Design review: a minibinder against a putative Hyphomicrobiales transcriptional regulator

A histidine on an exposed stretch of chain marks this site, offering its backbone for pairing with a binder strand. It belongs to a putative DNA-binding transcriptional regulator from Hyphomicrobiales.

The target sequence, possibly one domain of the protein: MAARQSSETIISPETGETLTRGVRPFTVIYKGESMTVDLPGYYPASQGEGVHVGDDMAATDAALRILKEKVDGVPAPETIRRMRTKLKLSQREAGSLFKVGENAFDKYERGLIEPSGPTIQLMTLLEKHPELLDELR

The starting design, a 64-residue minibinder: MIKARVYWKSEEVRKRIKELAKEGKILVGNKQEVLKDGKYVWRQNLYFKEKKDYEEFIELLLKN

This is the structural model for those sequences.
């Protein structure tokens, strides 16, 4: 095991108290579903919330993507990109074929907007049955 | 430090927060999804070490 050198303590920007580097469980909640992750951070001696630096929040981001996909059926931006590239479509081609506008996939893949339910269903269908793509040309 | 409680949703803002945290320019609190003006957005405390970084971040936030 390699231990990285980092500051063992910092001063809380909220309270002025000393916070110590540690890992604590944190429950990510999204629309009634939850996941608990081990969350690195700087924590008070009490059970209060800590503060986070660097890539500390990566585990909560990953958990949240799982929860959003489970609850909403909305693929994460990177999943949308993978589905599009698997079909061998540029963002512009995908926007045209899916009738959502040539800039829509750029916005989906940047997380600026979410695709509609019908768009998600069509993407999912075409991923399973890529031969059907020719019917949309 | 300059505390900002921010509300955001876009991937561009997410990436910028991640950059600032990796560069050591901010500390971040937990991210919570909240309903604001009929839309689900993130609420998050950010703690900026430099006023200039805070001001530039706020400009980014207003564009998004």

All structures here are modelled, and every verdict on binding is a prediction drawn from them, not a measurement.

At the start, V28 on the binder's second strand pairs with the backbone of that histidine, target H52. The binder's first helix reaches target G54, D55 and R110, while its third strand meets target P13, E14 and L64. Each mutant is compared with the parent, meaning the best design up to that point.

N30I, on the second strand, is expected to enhance affinity. The asparagine lies against target F26 and hydrogen-bonds to H52. Isoleucine gives up that bond but nestles among target F26, H52 and M57, and this broader packing probably helps. The binder also shifts, bringing its K18 into a salt bridge with target D61, so the benefit may not be wholly local. This mutant becomes the parent.

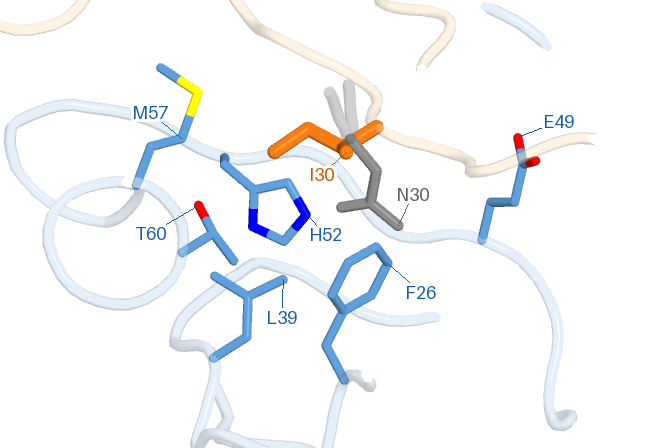
Binder N30I beside target F26, H52 and M57, with the old side chain gray, the new one orange and target residues blue. Each close-up shows one of several predicted models, with close polar atoms joined by dashes; only those that persist from model to model count as bonds in the text.

K9N/A21L leaves predicted binding about the same. Binder position 9, in a loop, makes no lasting contact in either form. On the first helix, leucine keeps the alanine's backbone hydrogen bond to target G54 and adds packing against V53, G54 and M57. Contacts lost elsewhere, including that of binder V28 with target M57, may offset the addition. Neither replacement is kept.

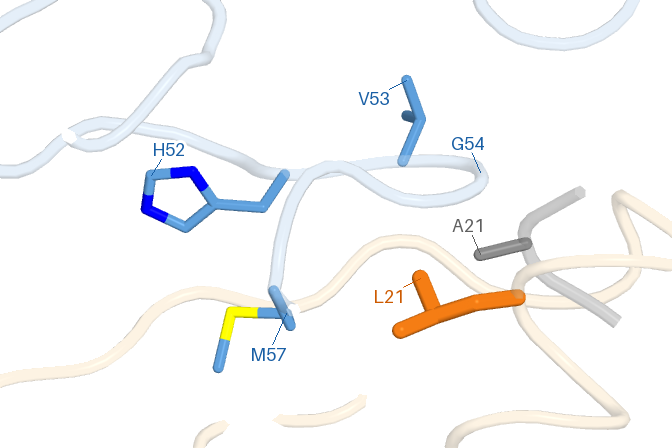
Binder A21L with target V53, G54 and M57.

With L27I, on the second strand, the modelled interface holds steady. Leucine rests on target P13, and isoleucine reaches V51 and V53 as well, although salt bridges to target E14 and D55 disappear elsewhere. This nonpolar patch seems to accept either isomer. The parent keeps leucine.

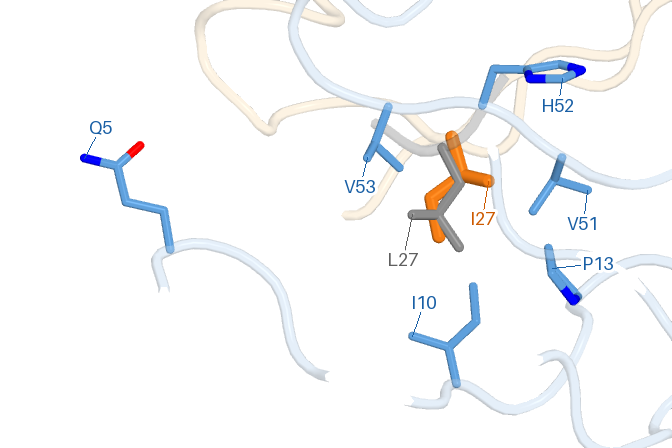
Binder L27I with target P13, V51 and V53.

V28F/Y47E is expected to reduce affinity sharply and is set aside. In the parent, binder V28 pairs with target H52 and touches M57, while binder Y47, on the third strand, covers target P13 and hydrogen-bonds to E14. The mutant cannot be placed reliably on the target. Phenylalanine could crowd the strand pairing and glutamate could repel target E14, but their effects cannot be separated.

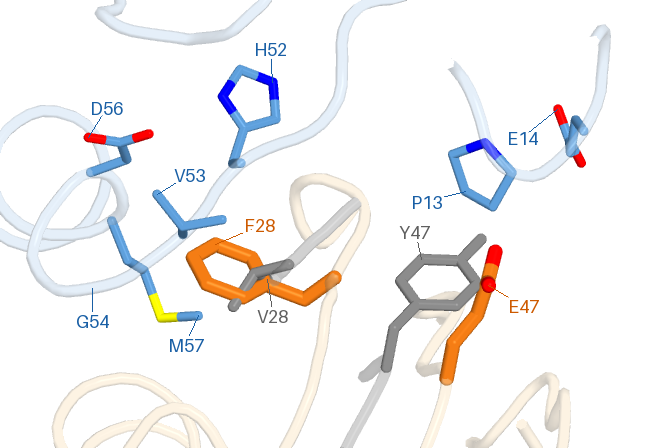
Binder V28F/Y47E with target P13, E14, H52 and M57.

R14K, on the first helix, makes little difference to predicted binding. Arginine forms a salt bridge with target D61, whereas lysine sits near the like charge of target K68. That looks unfavorable, so the even result suggests this particular bridge is dispensable in this parent. Arginine stays.

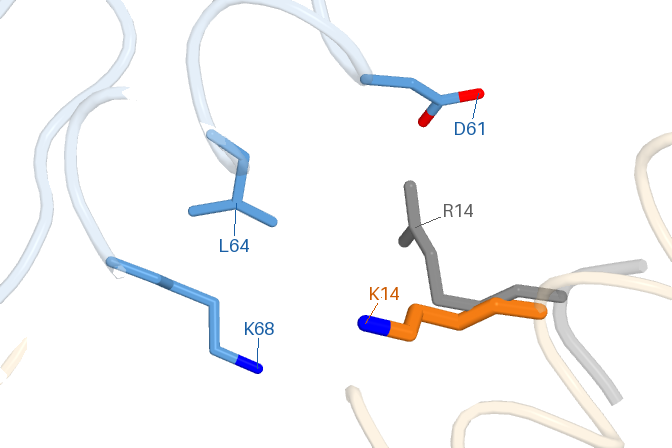
Binder R14K with target D61, L64 and K68.

The modelled interface deteriorates badly with M1L/L27S. Leucine at the binder's N-terminus settles on target P13, which methionine only grazes. Serine at binder position 27, however, loses the packing on that proline and merely brushes target V51, H52 and V53, and the binder shifts. The loss of nonpolar bulk is a plausible cause, though it is not tested alone. The parent stands.

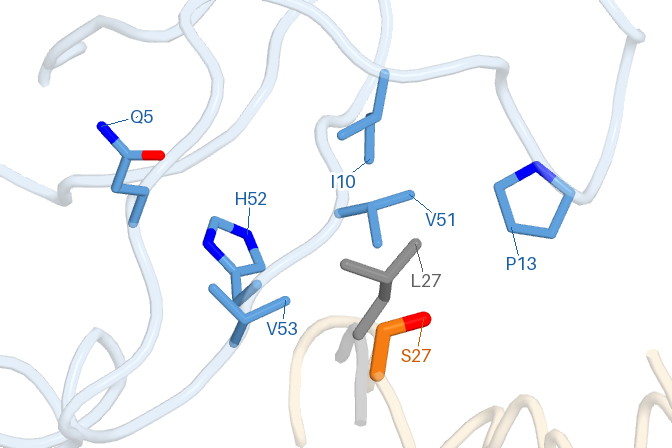
Binder L27S with target P13, V51, H52 and V53.

Predicted binding is far weaker for Y47R/K49G, which is also dropped. The tyrosine normally engages target P13 and E14, while binder K49 lies in a loop with no consistent target partner. No dependable bound arrangement emerges for the mutant. Losing the aromatic ring may matter, but so may changing the loop.

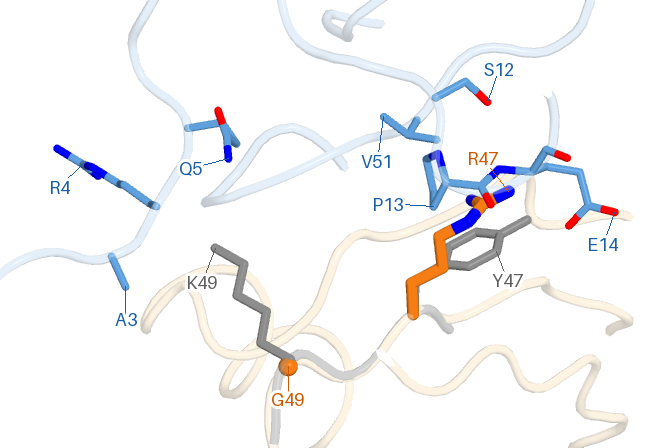
Binder Y47R/K49G, laid onto the parent's pose, with target R4, P13 and E14.

K49M alone is expected to reduce affinity greatly, so lysine is retained. The model again finds no convincing placement, and since the lysine has no regular partner on the target, the contacts do not explain why. The result does caution against blaming the previous mutant on Y47R alone.

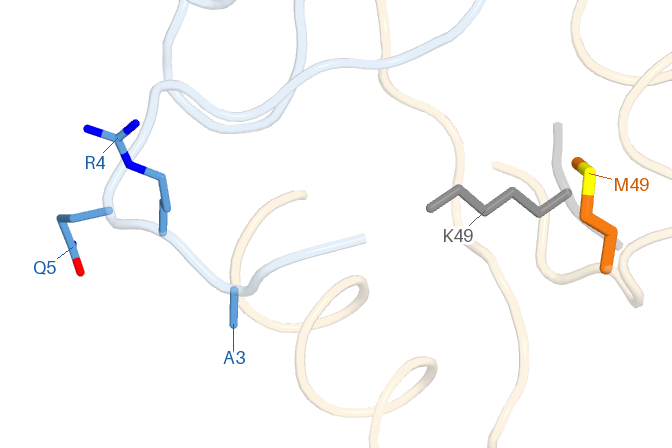
Binder K49M with target A3, R4 and Q5.

With K31A/Y47W, the modelled interface improves. On the second strand, alanine surrenders the lysine's salt bridge to target E49 and makes only glancing contact. Tryptophan loses the tyrosine's hydrogen bond to target E14 but lies across both P13 and E14, and a broad aromatic face generally suits proline. Binder I30 also trades target H52 and M57 for L39 and a backbone hydrogen bond to E49. Either replacement could be responsible, and both pass into the new parent.

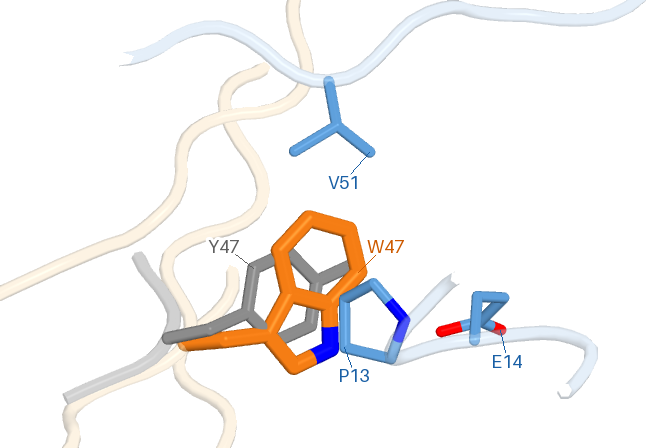
Binder Y47W with target P13, E14 and V51.

A21E makes predicted binding much weaker. The alanine sits close enough to target G54 for their backbones to hydrogen-bond, and with glutamate the binder has no well-defined position. Because leucine is tolerated here, charge is a likelier problem than size: a carboxylate would be pressed against the target near its acidic D55. Alanine remains.

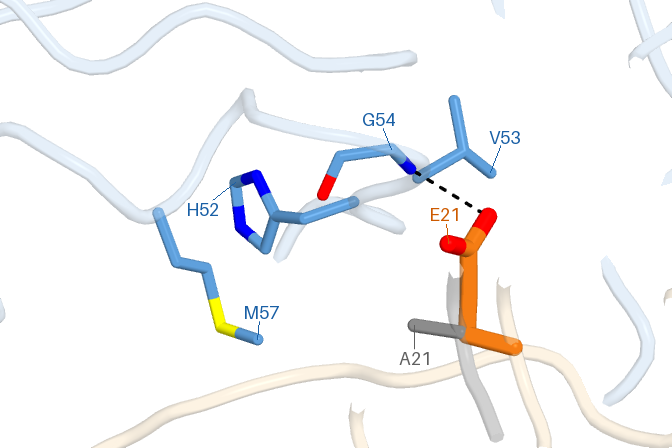
Binder A21E with target V53, G54 and M57.

I30E leaves expected affinity essentially unchanged. Glutamate preserves the isoleucine's packing on target F26 and L39 and adds hydrogen bonds to target H52 and the G50 backbone. Against that, it approaches the like charge of target E49, which loses its salt bridge with binder R43. Gains and losses appear to cancel, so the position need not be strictly hydrophobic. The parent keeps isoleucine.

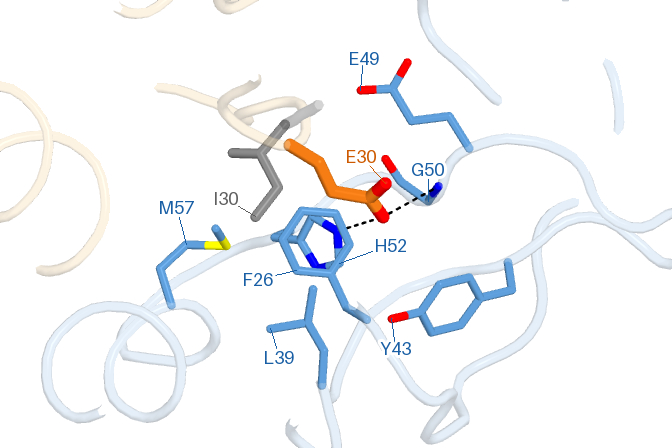
Binder I30E with target F26, L39, E49, G50 and H52.

Predicted binding is stronger for E11R/K18L, both on the first helix. Binder E11 pairs with target K68 but lies near the acidic E114; arginine instead forms a salt bridge with E114 and hydrogen-bonds to the target's G111 backbone. Binder K18 pairs with target D61 but lies near the basic R65; leucine instead rests against target M57 and D61. Each replacement thus removes a likely repulsion and makes new contacts, though their shares of the benefit are unknown. Both are carried forward.

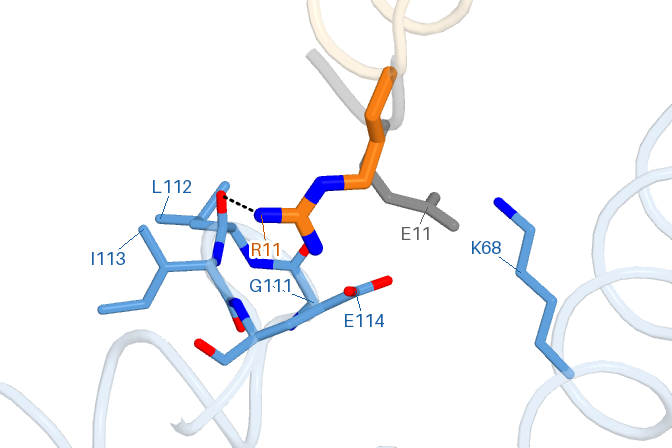
Binder E11R with target K68, G111 and E114.

R14G/N45L is expected to reduce affinity severely and is not adopted. In the parent, binder R14 bridges to target D61, and binder N45, on the third strand, just reaches target E49. The mutant's placement is too uncertain to read contacts from. Since R14K loses the same bridge at no evident cost in an earlier parent, loosening of the helix by glycine or the change at position 45 may be the cause.

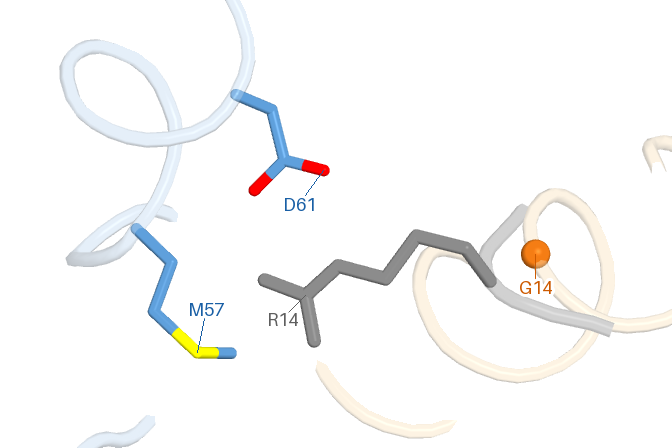
Binder R14G, laid onto the parent's pose, with target M57 and D61.

Under N45E, the modelled interface deteriorates markedly. The faint contact with target E49 vanishes, binder W42 comes away from target D61 and L64, and binder I30 leaves target T60. Repulsion from target E49 may disturb how the binder's sheet sits, spreading the damage beyond one residue. Asparagine is kept.

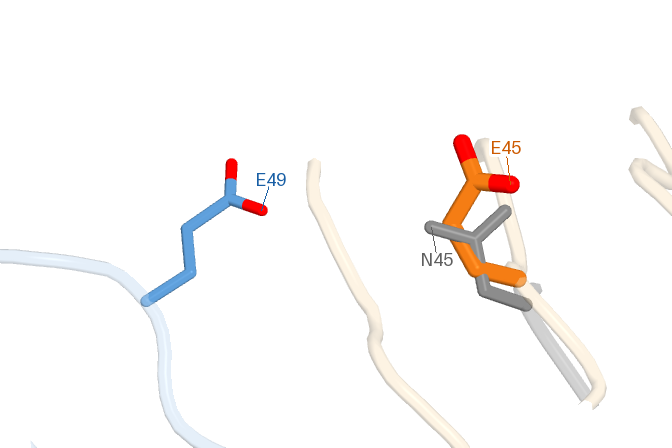
Binder N45E with target E49.

For M1S/I30W, predicted binding is far weaker. Serine loses the methionine's slight touch on target P13. Isoleucine in this parent contacts target F26, L39, M57 and T60, whereas tryptophan meets F26, H52 and M57, and binder R11 loses its salt bridge to target E114. The ring may be too bulky to seat in the same way, although M1S could contribute. Neither replacement goes forward.

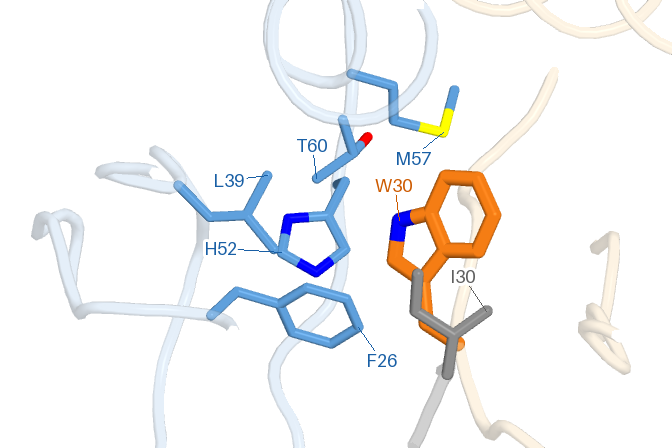
Binder I30W with target F26, L39, H52, M57 and T60.

K15I/Y40F brings a steep deterioration in the modelled interface and is discarded. In the parent, binder K15 on the first helix only skims target L112, and binder Y40 on the third strand leans on target I29. The mutant settles into no reliable position. Phenylalanine keeps the tyrosine's ring and the lysine's contact is faint, so the contacts offer no clear explanation.

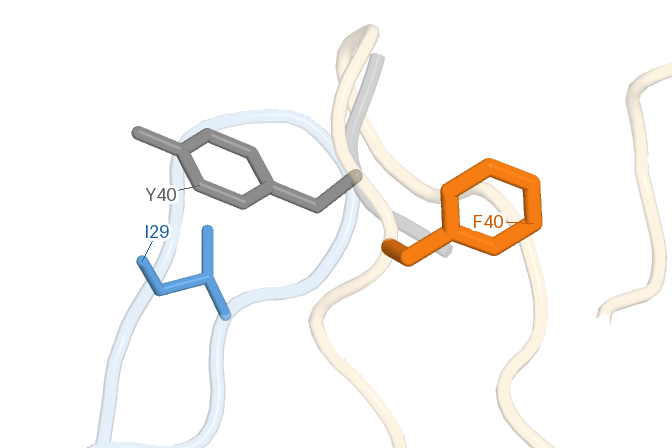
Binder Y40F, laid onto the parent's pose, with target I29.

K22R/I30R is expected to reduce affinity by a wide margin. On the first helix, arginine turns the lysine's marginal contact with target D55 into a salt bridge. Arginine at binder position 30 bridges to target E49 and keeps F26 and L39, but leaves M57 and T60. Binder Q32 also loses its packing on target V28 and its hydrogen bond to the I29 backbone. The new charge pairs apparently fail to repay the lost contacts, and the parent is unchanged.

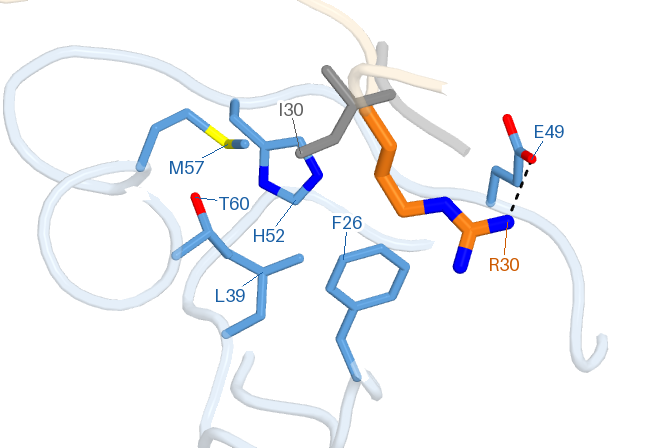
Binder I30R with target F26, L39, E49, M57 and T60.

The best design overall carries E11R/K18L/N30I/K31A/Y47W. Its interface is modelled with confidence, and its predicted binding is far stronger than that of the starting design.

Its sequence: MIKARVYWKSREVRKRILELAKEGKILVGIAQEVLKDGKYVWRQNLWFKEKKDYEEFIELLLKN

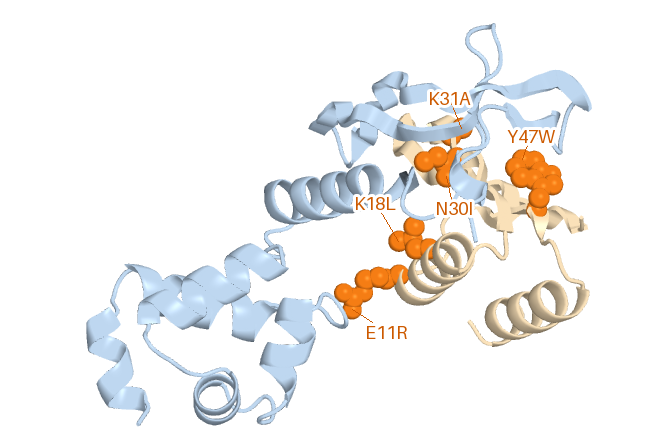
The whole final complex, with the target pale blue, the binder pale orange and the side chains that differ from the start as orange spheres.

The predictions favor a binder that keeps its backbone bonds from V28 to target H52 and from A21 to target G54, and surrounds them with nonpolar packing. That means leucine or isoleucine at binder position 27 and an aromatic ring at 47 over target P13, with binder W42 against target V28, T60, D61 and L64. At position 30, isoleucine fits among target F26, L39, M57 and T60, though glutamate does about as well in one parent. On the first helix, the favored combination is arginine at 11, facing target E114, with leucine at 18 against target M57 and D61, while position 21 accepts alanine or leucine.

The clearest things to avoid, by these predictions, are glutamate at binder positions 21 and 45 and the loss of binder K49. Serine at 27, phenylalanine at 28, tryptophan or arginine at 30 and a charge at 47 are also suspect, though each appears only alongside another replacement. The pairs R14G/N45L and K15I/Y40F are disfavored too, with no way to tell which member is responsible.